# Minibinder design against PaREP6

Target, PaREP6 from the TACK group: MSKLEKWYRLEEEVREIRRRSADWGFIETLPPKLRAALKYCIETGDLYVASRIAGPTVEEFNELRKKAGIPNVA

Starting binder, 82 residues: SGELERELERELESEDDRELFRRIVAKLEVEAKEVRGRSEDVRKNALLQVARREIRGDEVVSDPRKVYRAAVELIENYFLSQ

Modelled complex:
Amino acid sequence: MSKLEKWYRLEEEVREIRRRSADWGFIETLPPKLRAALKYCIETGDLYVASRIAGPTVEEFNELRKKAGIPNVA
Amino acid sequence: SGELERELERELESEDDRELFRRIVAKLEVEAKEVRGRSEDVRKNALLQVARREIRGDEVVSDPRKVYRAAVELIENYFLSQ
């Protein structure tokens, strides 16, 4: 397996963990901006960028991430 | 961190991977200062993103998963323990 394939598989493995763990019922109840930020967090694992989408501070966004069931795996 | 860092570096299979790891460590030291005072979750996340970005951008790494695991071990056992 090439280095790009190994890296892609690692990124997909952790992304799938975030997707599978997420509370989609909760996420779908949220306003559009917060919903988009949580989806970005699921896809990328990047708290700072997701917090800028959402508007709250990174610490406030981190509390929302926990409520949404998204593990802190990058 | 010197002792753990040298141990982890030694286990990497190529000089290209060791050079990448050393570059990651240097950037982790800078980022750890930038996120000082943040919660452990936020600090961990920021440090993990540094490692992933460096590995993704490196064109000569031979075993990116092993480099990443070494970086994660250093983050969890040194950088977050401070």

On the target, the site includes a helical N-terminal patch around Lys3, Trp7, Leu10 and Glu11, and further helical surface at Leu47, Tyr48, Val58, Glu59, Asn62 and Arg65. Target loops add Gly45, Asp46, Asn72 and Ala74. The binder meets this site with helices 3 and 4 and nearby loops.

All structures here are modelled, so every effect on binding is a prediction. Each step changes the binder and is compared with the baseline, the best design so far.

Step 1. With N45Y in helix 3 and V61D in a loop, predicted affinity falls sharply. Binder Asn45 hydrogen-bonds to target Asn72 and the backbone of target Gly45 and Leu47, while binder Val61 rests against target Lys3. The variant cannot be placed reliably. Tyrosine may be too bulky for the polar niche, but this step cannot separate the changes.

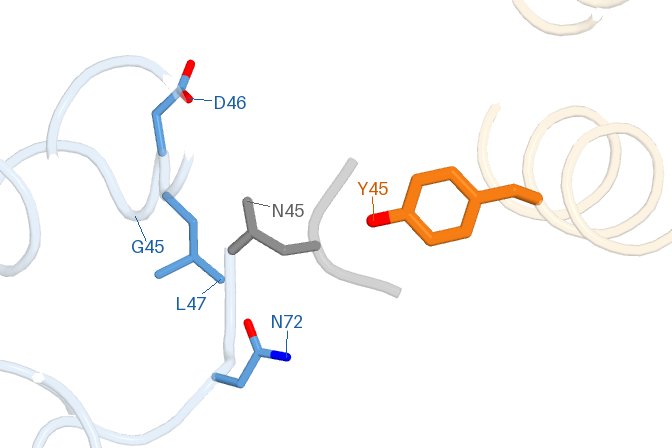
N45Y laid onto the earlier pose near target Gly45, Leu47 and Asn72, with the old side chain gray, the new one orange and target residues blue. Only one of the repeated predictions is pictured each time, with dashes for its possible hydrogen bonds; a bond that most other predictions lack is treated as absent in the text.

Step 2. The loop change E59K leaves predicted affinity about level. Binder Glu59 has a backbone hydrogen bond to target Lys3, whereas lysine keeps no lasting contact. Tolerance of a charge reversal suggests that this side chain contributes little.

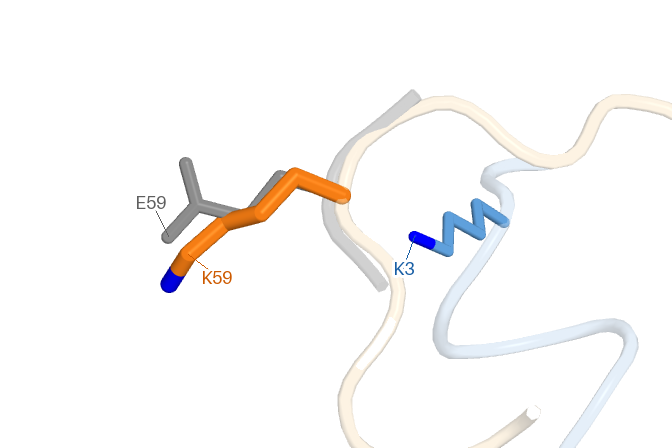
E59K with target Lys3.

Step 3. E59D ranks about the same as the baseline. The shorter acid preserves the backbone bond to target Lys3, although binder Val61 leaves that lysine. The starting design remains the baseline.

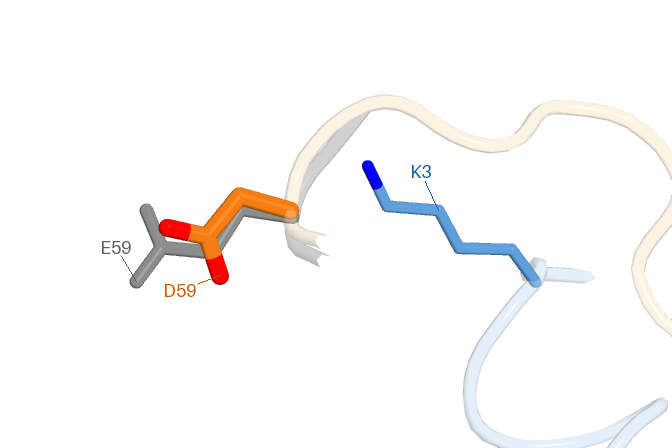
E59D with target Lys3.

Step 4. D41H in helix 3, paired with E59Y, makes the modelled interaction much weaker. Binder Asp41 forms a salt bridge with target Arg65 and hydrogen-bonds to target Asn62. Histidine retains only the backbone bond to target Asn72, and binder Tyr59 has no steady partner. Losing the acid is the likelier cause, since position 59 tolerates other changes.

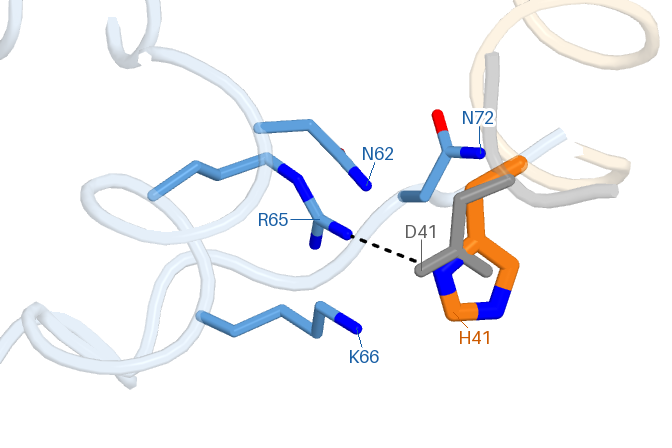
D41H with target Asn62, Arg65, Lys66 and Asn72.

Step 5. N45F ranks far worse. No trustworthy binding arrangement emerges once a nonpolar ring replaces the amide that bonds to target Gly45, Leu47 and Asn72. This change alone is enough to do the damage. As tyrosine's hydroxyl offers no rescue in step 1, bulk probably matters alongside the lost hydrogen bonds.

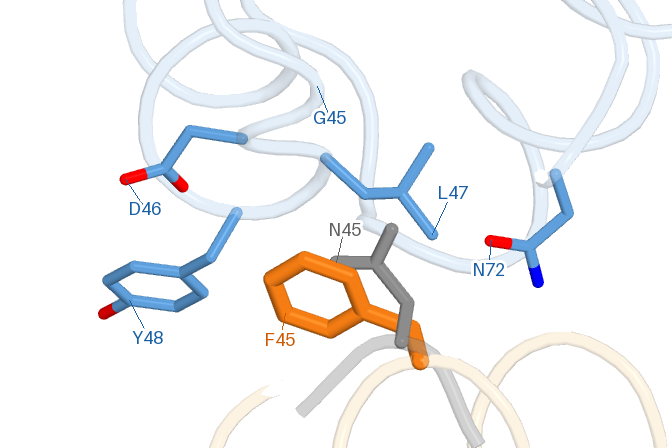
N45F with target Gly45, Leu47, Tyr48 and Asn72.

Step 6. Predicted affinity rises with L48V in helix 3 and E59T, and both are carried forward. Valine keeps leucine's contact with target Ala74, while threonine gives up the bond to target Lys3. Binder Arg38 now lies against target Val58, binder Ala46 meets target Tyr48, and binder Tyr68 bonds to the backbone of target Ala74. The smaller valine may allow closer seating, though neither change is tested alone.

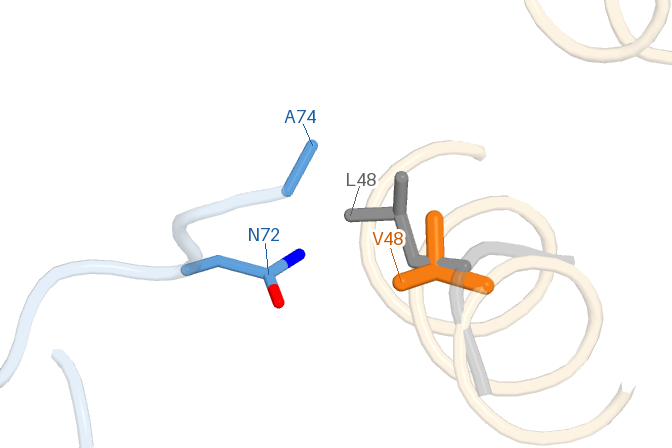
L48V with target Asn72 and Ala74.

Step 7. Q49Y, in helix 3, weakens the modelled interaction greatly. Binder Gln49 hydrogen-bonds to the backbone of target Gly45 and touches target Asp46. Tyrosine lies against both but bonds to the backbone of target Thr44 instead, and binder Tyr68 loses its bond to target Ala74. This loop appears to suit a slender amide better than a ring.

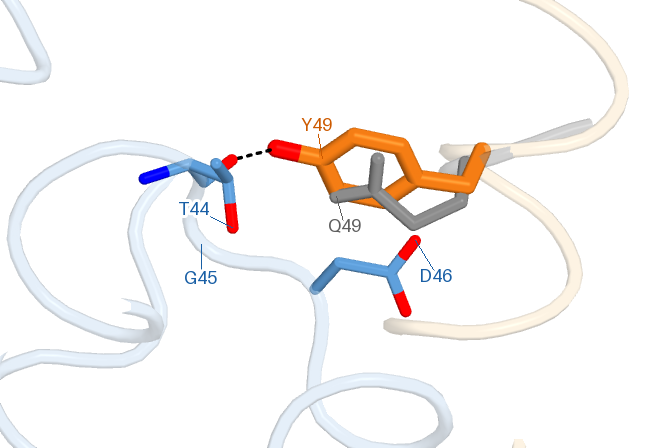
Q49Y with target Thr44, Gly45 and Asp46.

Step 8. R56A, also in helix 3, has little effect on predicted affinity and is not kept. Alanine removes the salt bridge to target Glu11 and supplies no steady contact. The bridge seems dispensable, perhaps because binder Arg52 pairs with the same glutamate in the baseline.

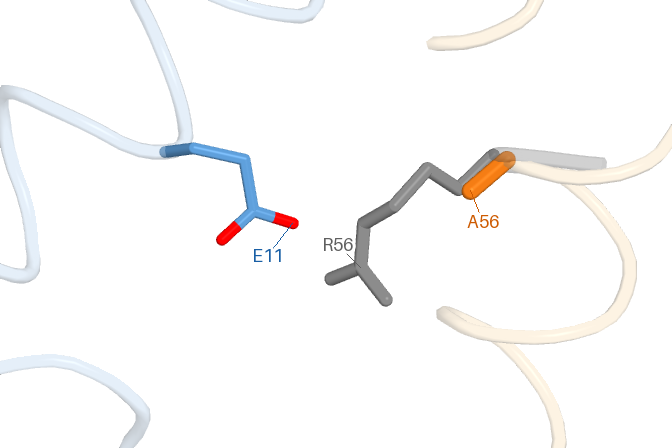
R56A with target Glu11.

Step 9. With V42I and R52I in helix 3, the design ranks about level, so the baseline stands. Binder Ile42 covers target Tyr48, Val58, Glu59 and Asn62 just as valine does. Binder Ile52 loses arginine's bridge to target Glu11 and only grazes target Trp7. New salt bridges, including binder Asp41 to target Lys66, may offset this and the lost bonds from binder Ser39 to target Glu59.

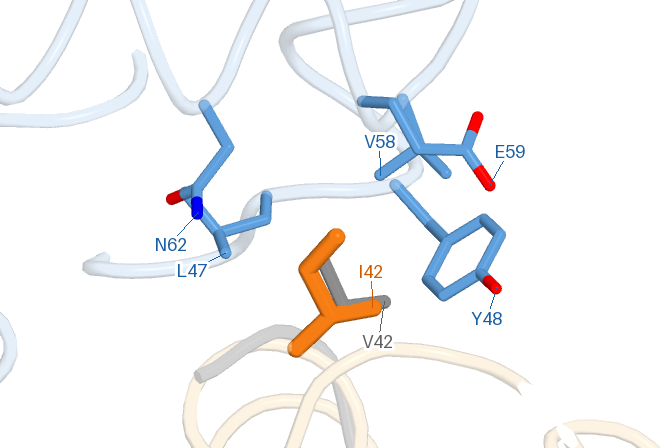
V42I with target Tyr48, Val58, Glu59 and Asn62.

Step 10. R56N strengthens the modelled interaction and joins the baseline. Asparagine trades the bridge to target Glu11 for a hydrogen bond to target Trp7. Binder Glu13 and Asp63 gain salt bridges to target Lys3, and binder Arg52 leaves target Trp7 and bonds to the backbone of target Thr44. Because alanine is neutral here, the benefit probably comes from the short amide rather than simply from removing arginine.

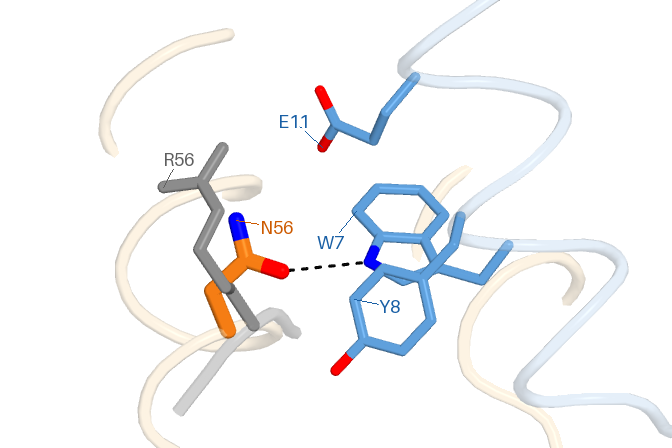
R56N with target Trp7, Tyr8 and Glu11.

Step 11. Predicted affinity falls steeply with I55E in helix 3. Binder Ile55 sits against the ring of target Trp7, and the glutamate variant has no dependable placement on the target. Putting a charge on this hydrophobic contact is likely costly, since the carboxylate would have to shed water without a compensating partner.

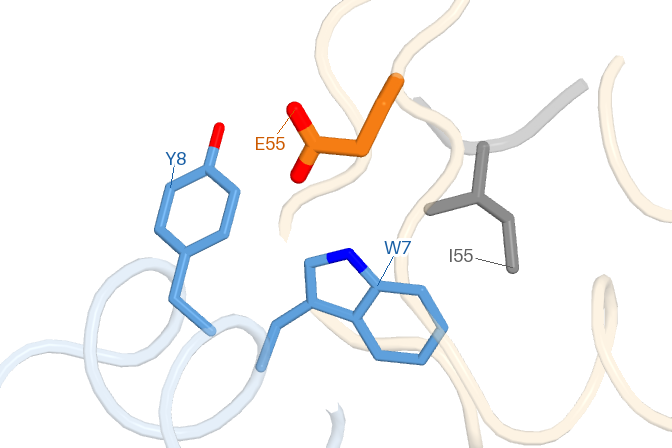
I55E laid onto the earlier pose near target Trp7 and Tyr8.

Step 12. D41M, together with the loop change S62M, ranks far worse. Methionine cannot reproduce the bonds from binder Asp41's side chain to target Asn62 and Arg65, and the modelled complex becomes uncertain. Binder Ser62 only brushes target Lys3, so suspicion falls on the lost acid, as in step 4, though neither step isolates it.

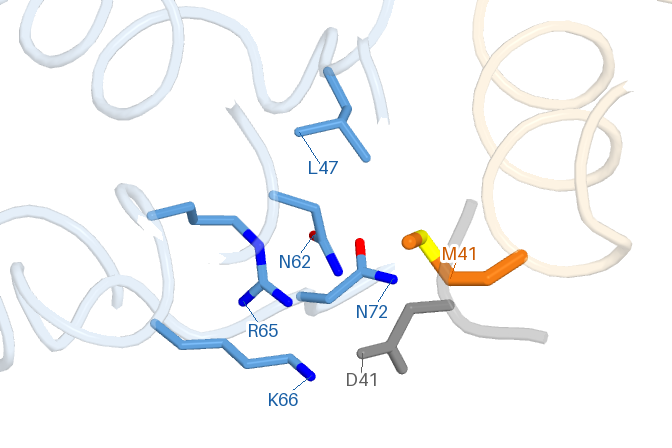
D41M with target Asn62, Arg65, Lys66 and Asn72.

Step 13. With N56I and S62Q, the modelled interaction gets weaker. Isoleucine touches target Trp7 but cannot hydrogen-bond to it as asparagine does, and binder Gln62 only skims target Lys6. Binder Glu13 also loses its bridge to target Lys3. The result fits a preference for the amide at 56, although S62Q may contribute.

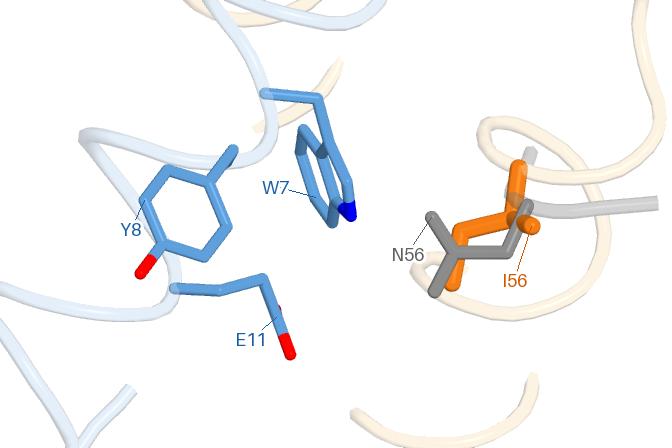
N56I with target Trp7, Tyr8 and Glu11.

Step 14. R65I, in helix 4, leaves predicted affinity essentially unchanged and is not adopted. Binder Arg65 lies against target Leu10. Isoleucine also reaches target Lys6 and Trp7, but binder Tyr68 loses contact with target Leu10. The packing seems to be redistributed without a net benefit.

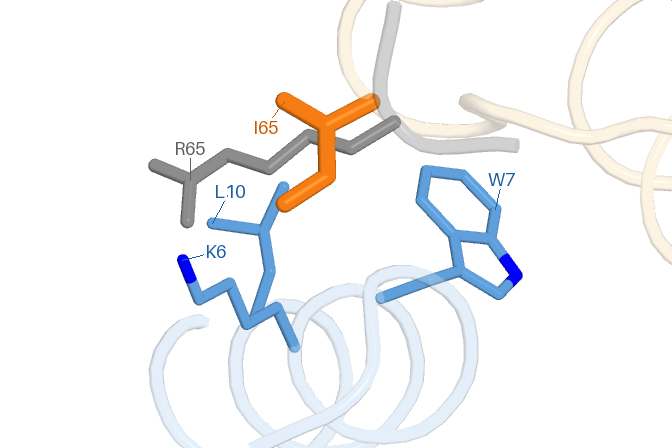
R65I with target Lys6, Trp7 and Leu10.

Step 15. R52H and N56F together lower predicted affinity by a large margin. Histidine hydrogen-bonds to target Glu11 but lacks arginine's salt bridge and its bond to target Thr44. Phenylalanine replaces the hydrogen bond to target Trp7 with nonpolar contact, and binder Arg53 loses its bridge to target Asp46. Both new rings meet target Trp7 and may crowd it, but their separate effects are unknown.

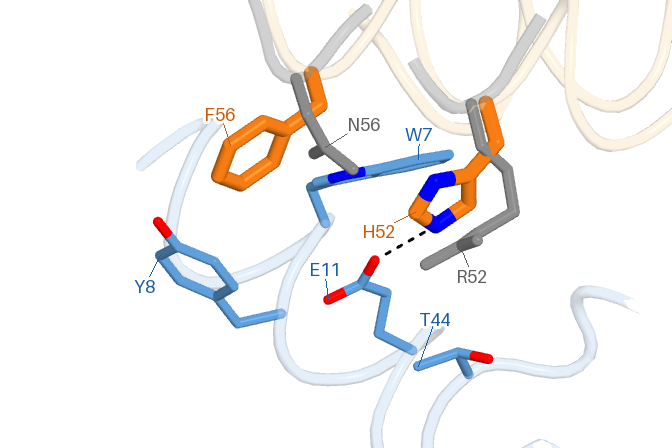
R52H and N56F with target Trp7, Tyr8, Glu11 and Thr44.

Step 16. The helix 3 pair N45S and V48F ranks worse. Serine keeps the bonds to the backbone of target Gly45 and Leu47 but misses target Asn72. Phenylalanine extends valine's contact with target Ala74 to target Val73, while binder Gln49 shifts its bond from target Gly45 to Thr44. Either change could be responsible, although the milder loss than with rings at 45 fits a niche suited to small polar residues.

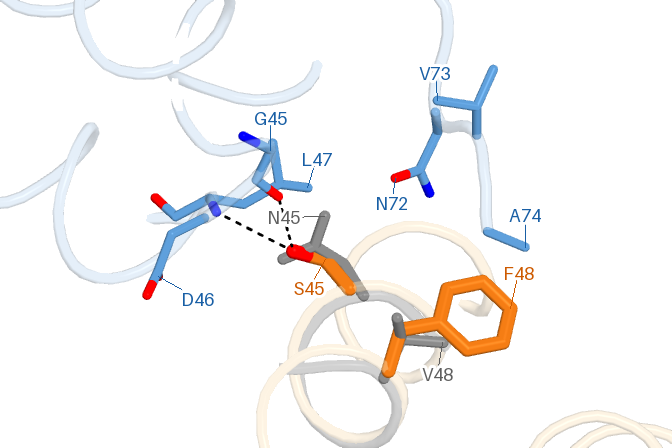
N45S and V48F with target Gly45, Leu47, Asn72, Val73 and Ala74.

Step 17. V42L with Q49H makes the modelled interaction far weaker. Leucine contacts target Leu47 in place of target Tyr48, which binder Val35 also leaves. Histidine still touches target Asp46 but loses glutamine's bond to the backbone of target Gly45. That loss echoes step 7, though leucine's different branching may also disturb the fit.

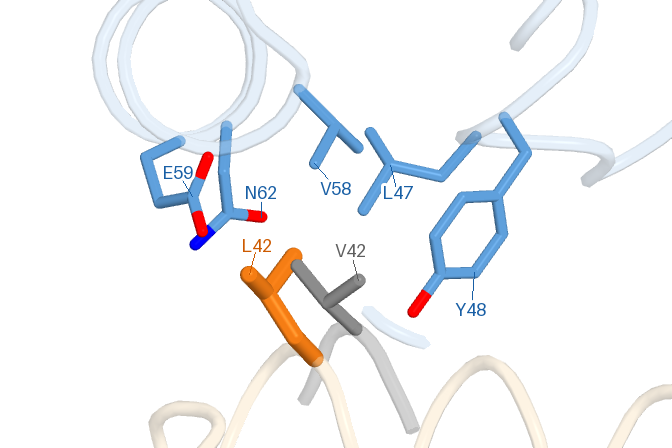
V42L with target Leu47, Tyr48, Val58, Glu59 and Asn62.

The best design is the baseline from step 10, carrying L48V, R56N and E59T. It ranks far better than the start, and its interface is modelled with confidence.

Final binder: SGELERELERELESEDDRELFRRIVAKLEVEAKEVRGRSEDVRKNALVQVARREINGDTVVSDPRKVYRAAVELIENYFLSQ

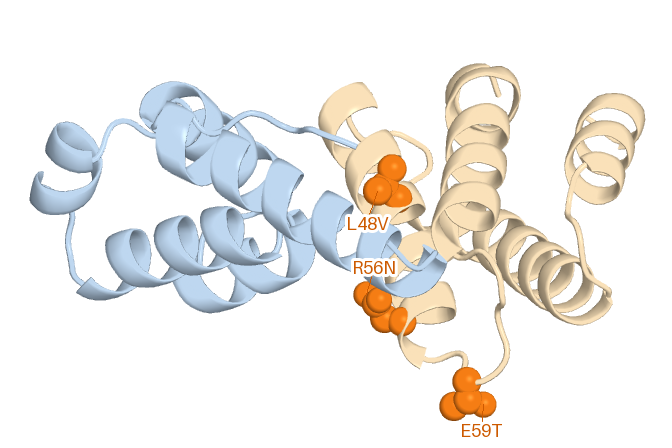
The final complex, with the target pale blue, the binder pale orange and side chains that differ from the start as orange spheres.

For this target, the predictions favor an interface carried by binder helix 3. Asn45 and Gln49 offer amides to the backbone around target Gly45, and Ile55 supplies a hydrophobic surface for target Trp7. Asn56 adds a short hydrogen-bonding side chain beside that tryptophan, while helix 4 packs against it and target Leu10.

Evidence from paired changes also favors an acid at binder position 41, facing target Arg65 and Asn62, a beta-branched valine or isoleucine at 42, and a compact valine at 48 against target Ala74. Binder positions 59 and 65 tolerate changes of charge.

The predictions argue most clearly against aromatic rings at binder positions 45 and 49 and an acid at 55. Less certainly, they discourage removing the acid at 41 or placing large hydrophobic residues at 48 and 56.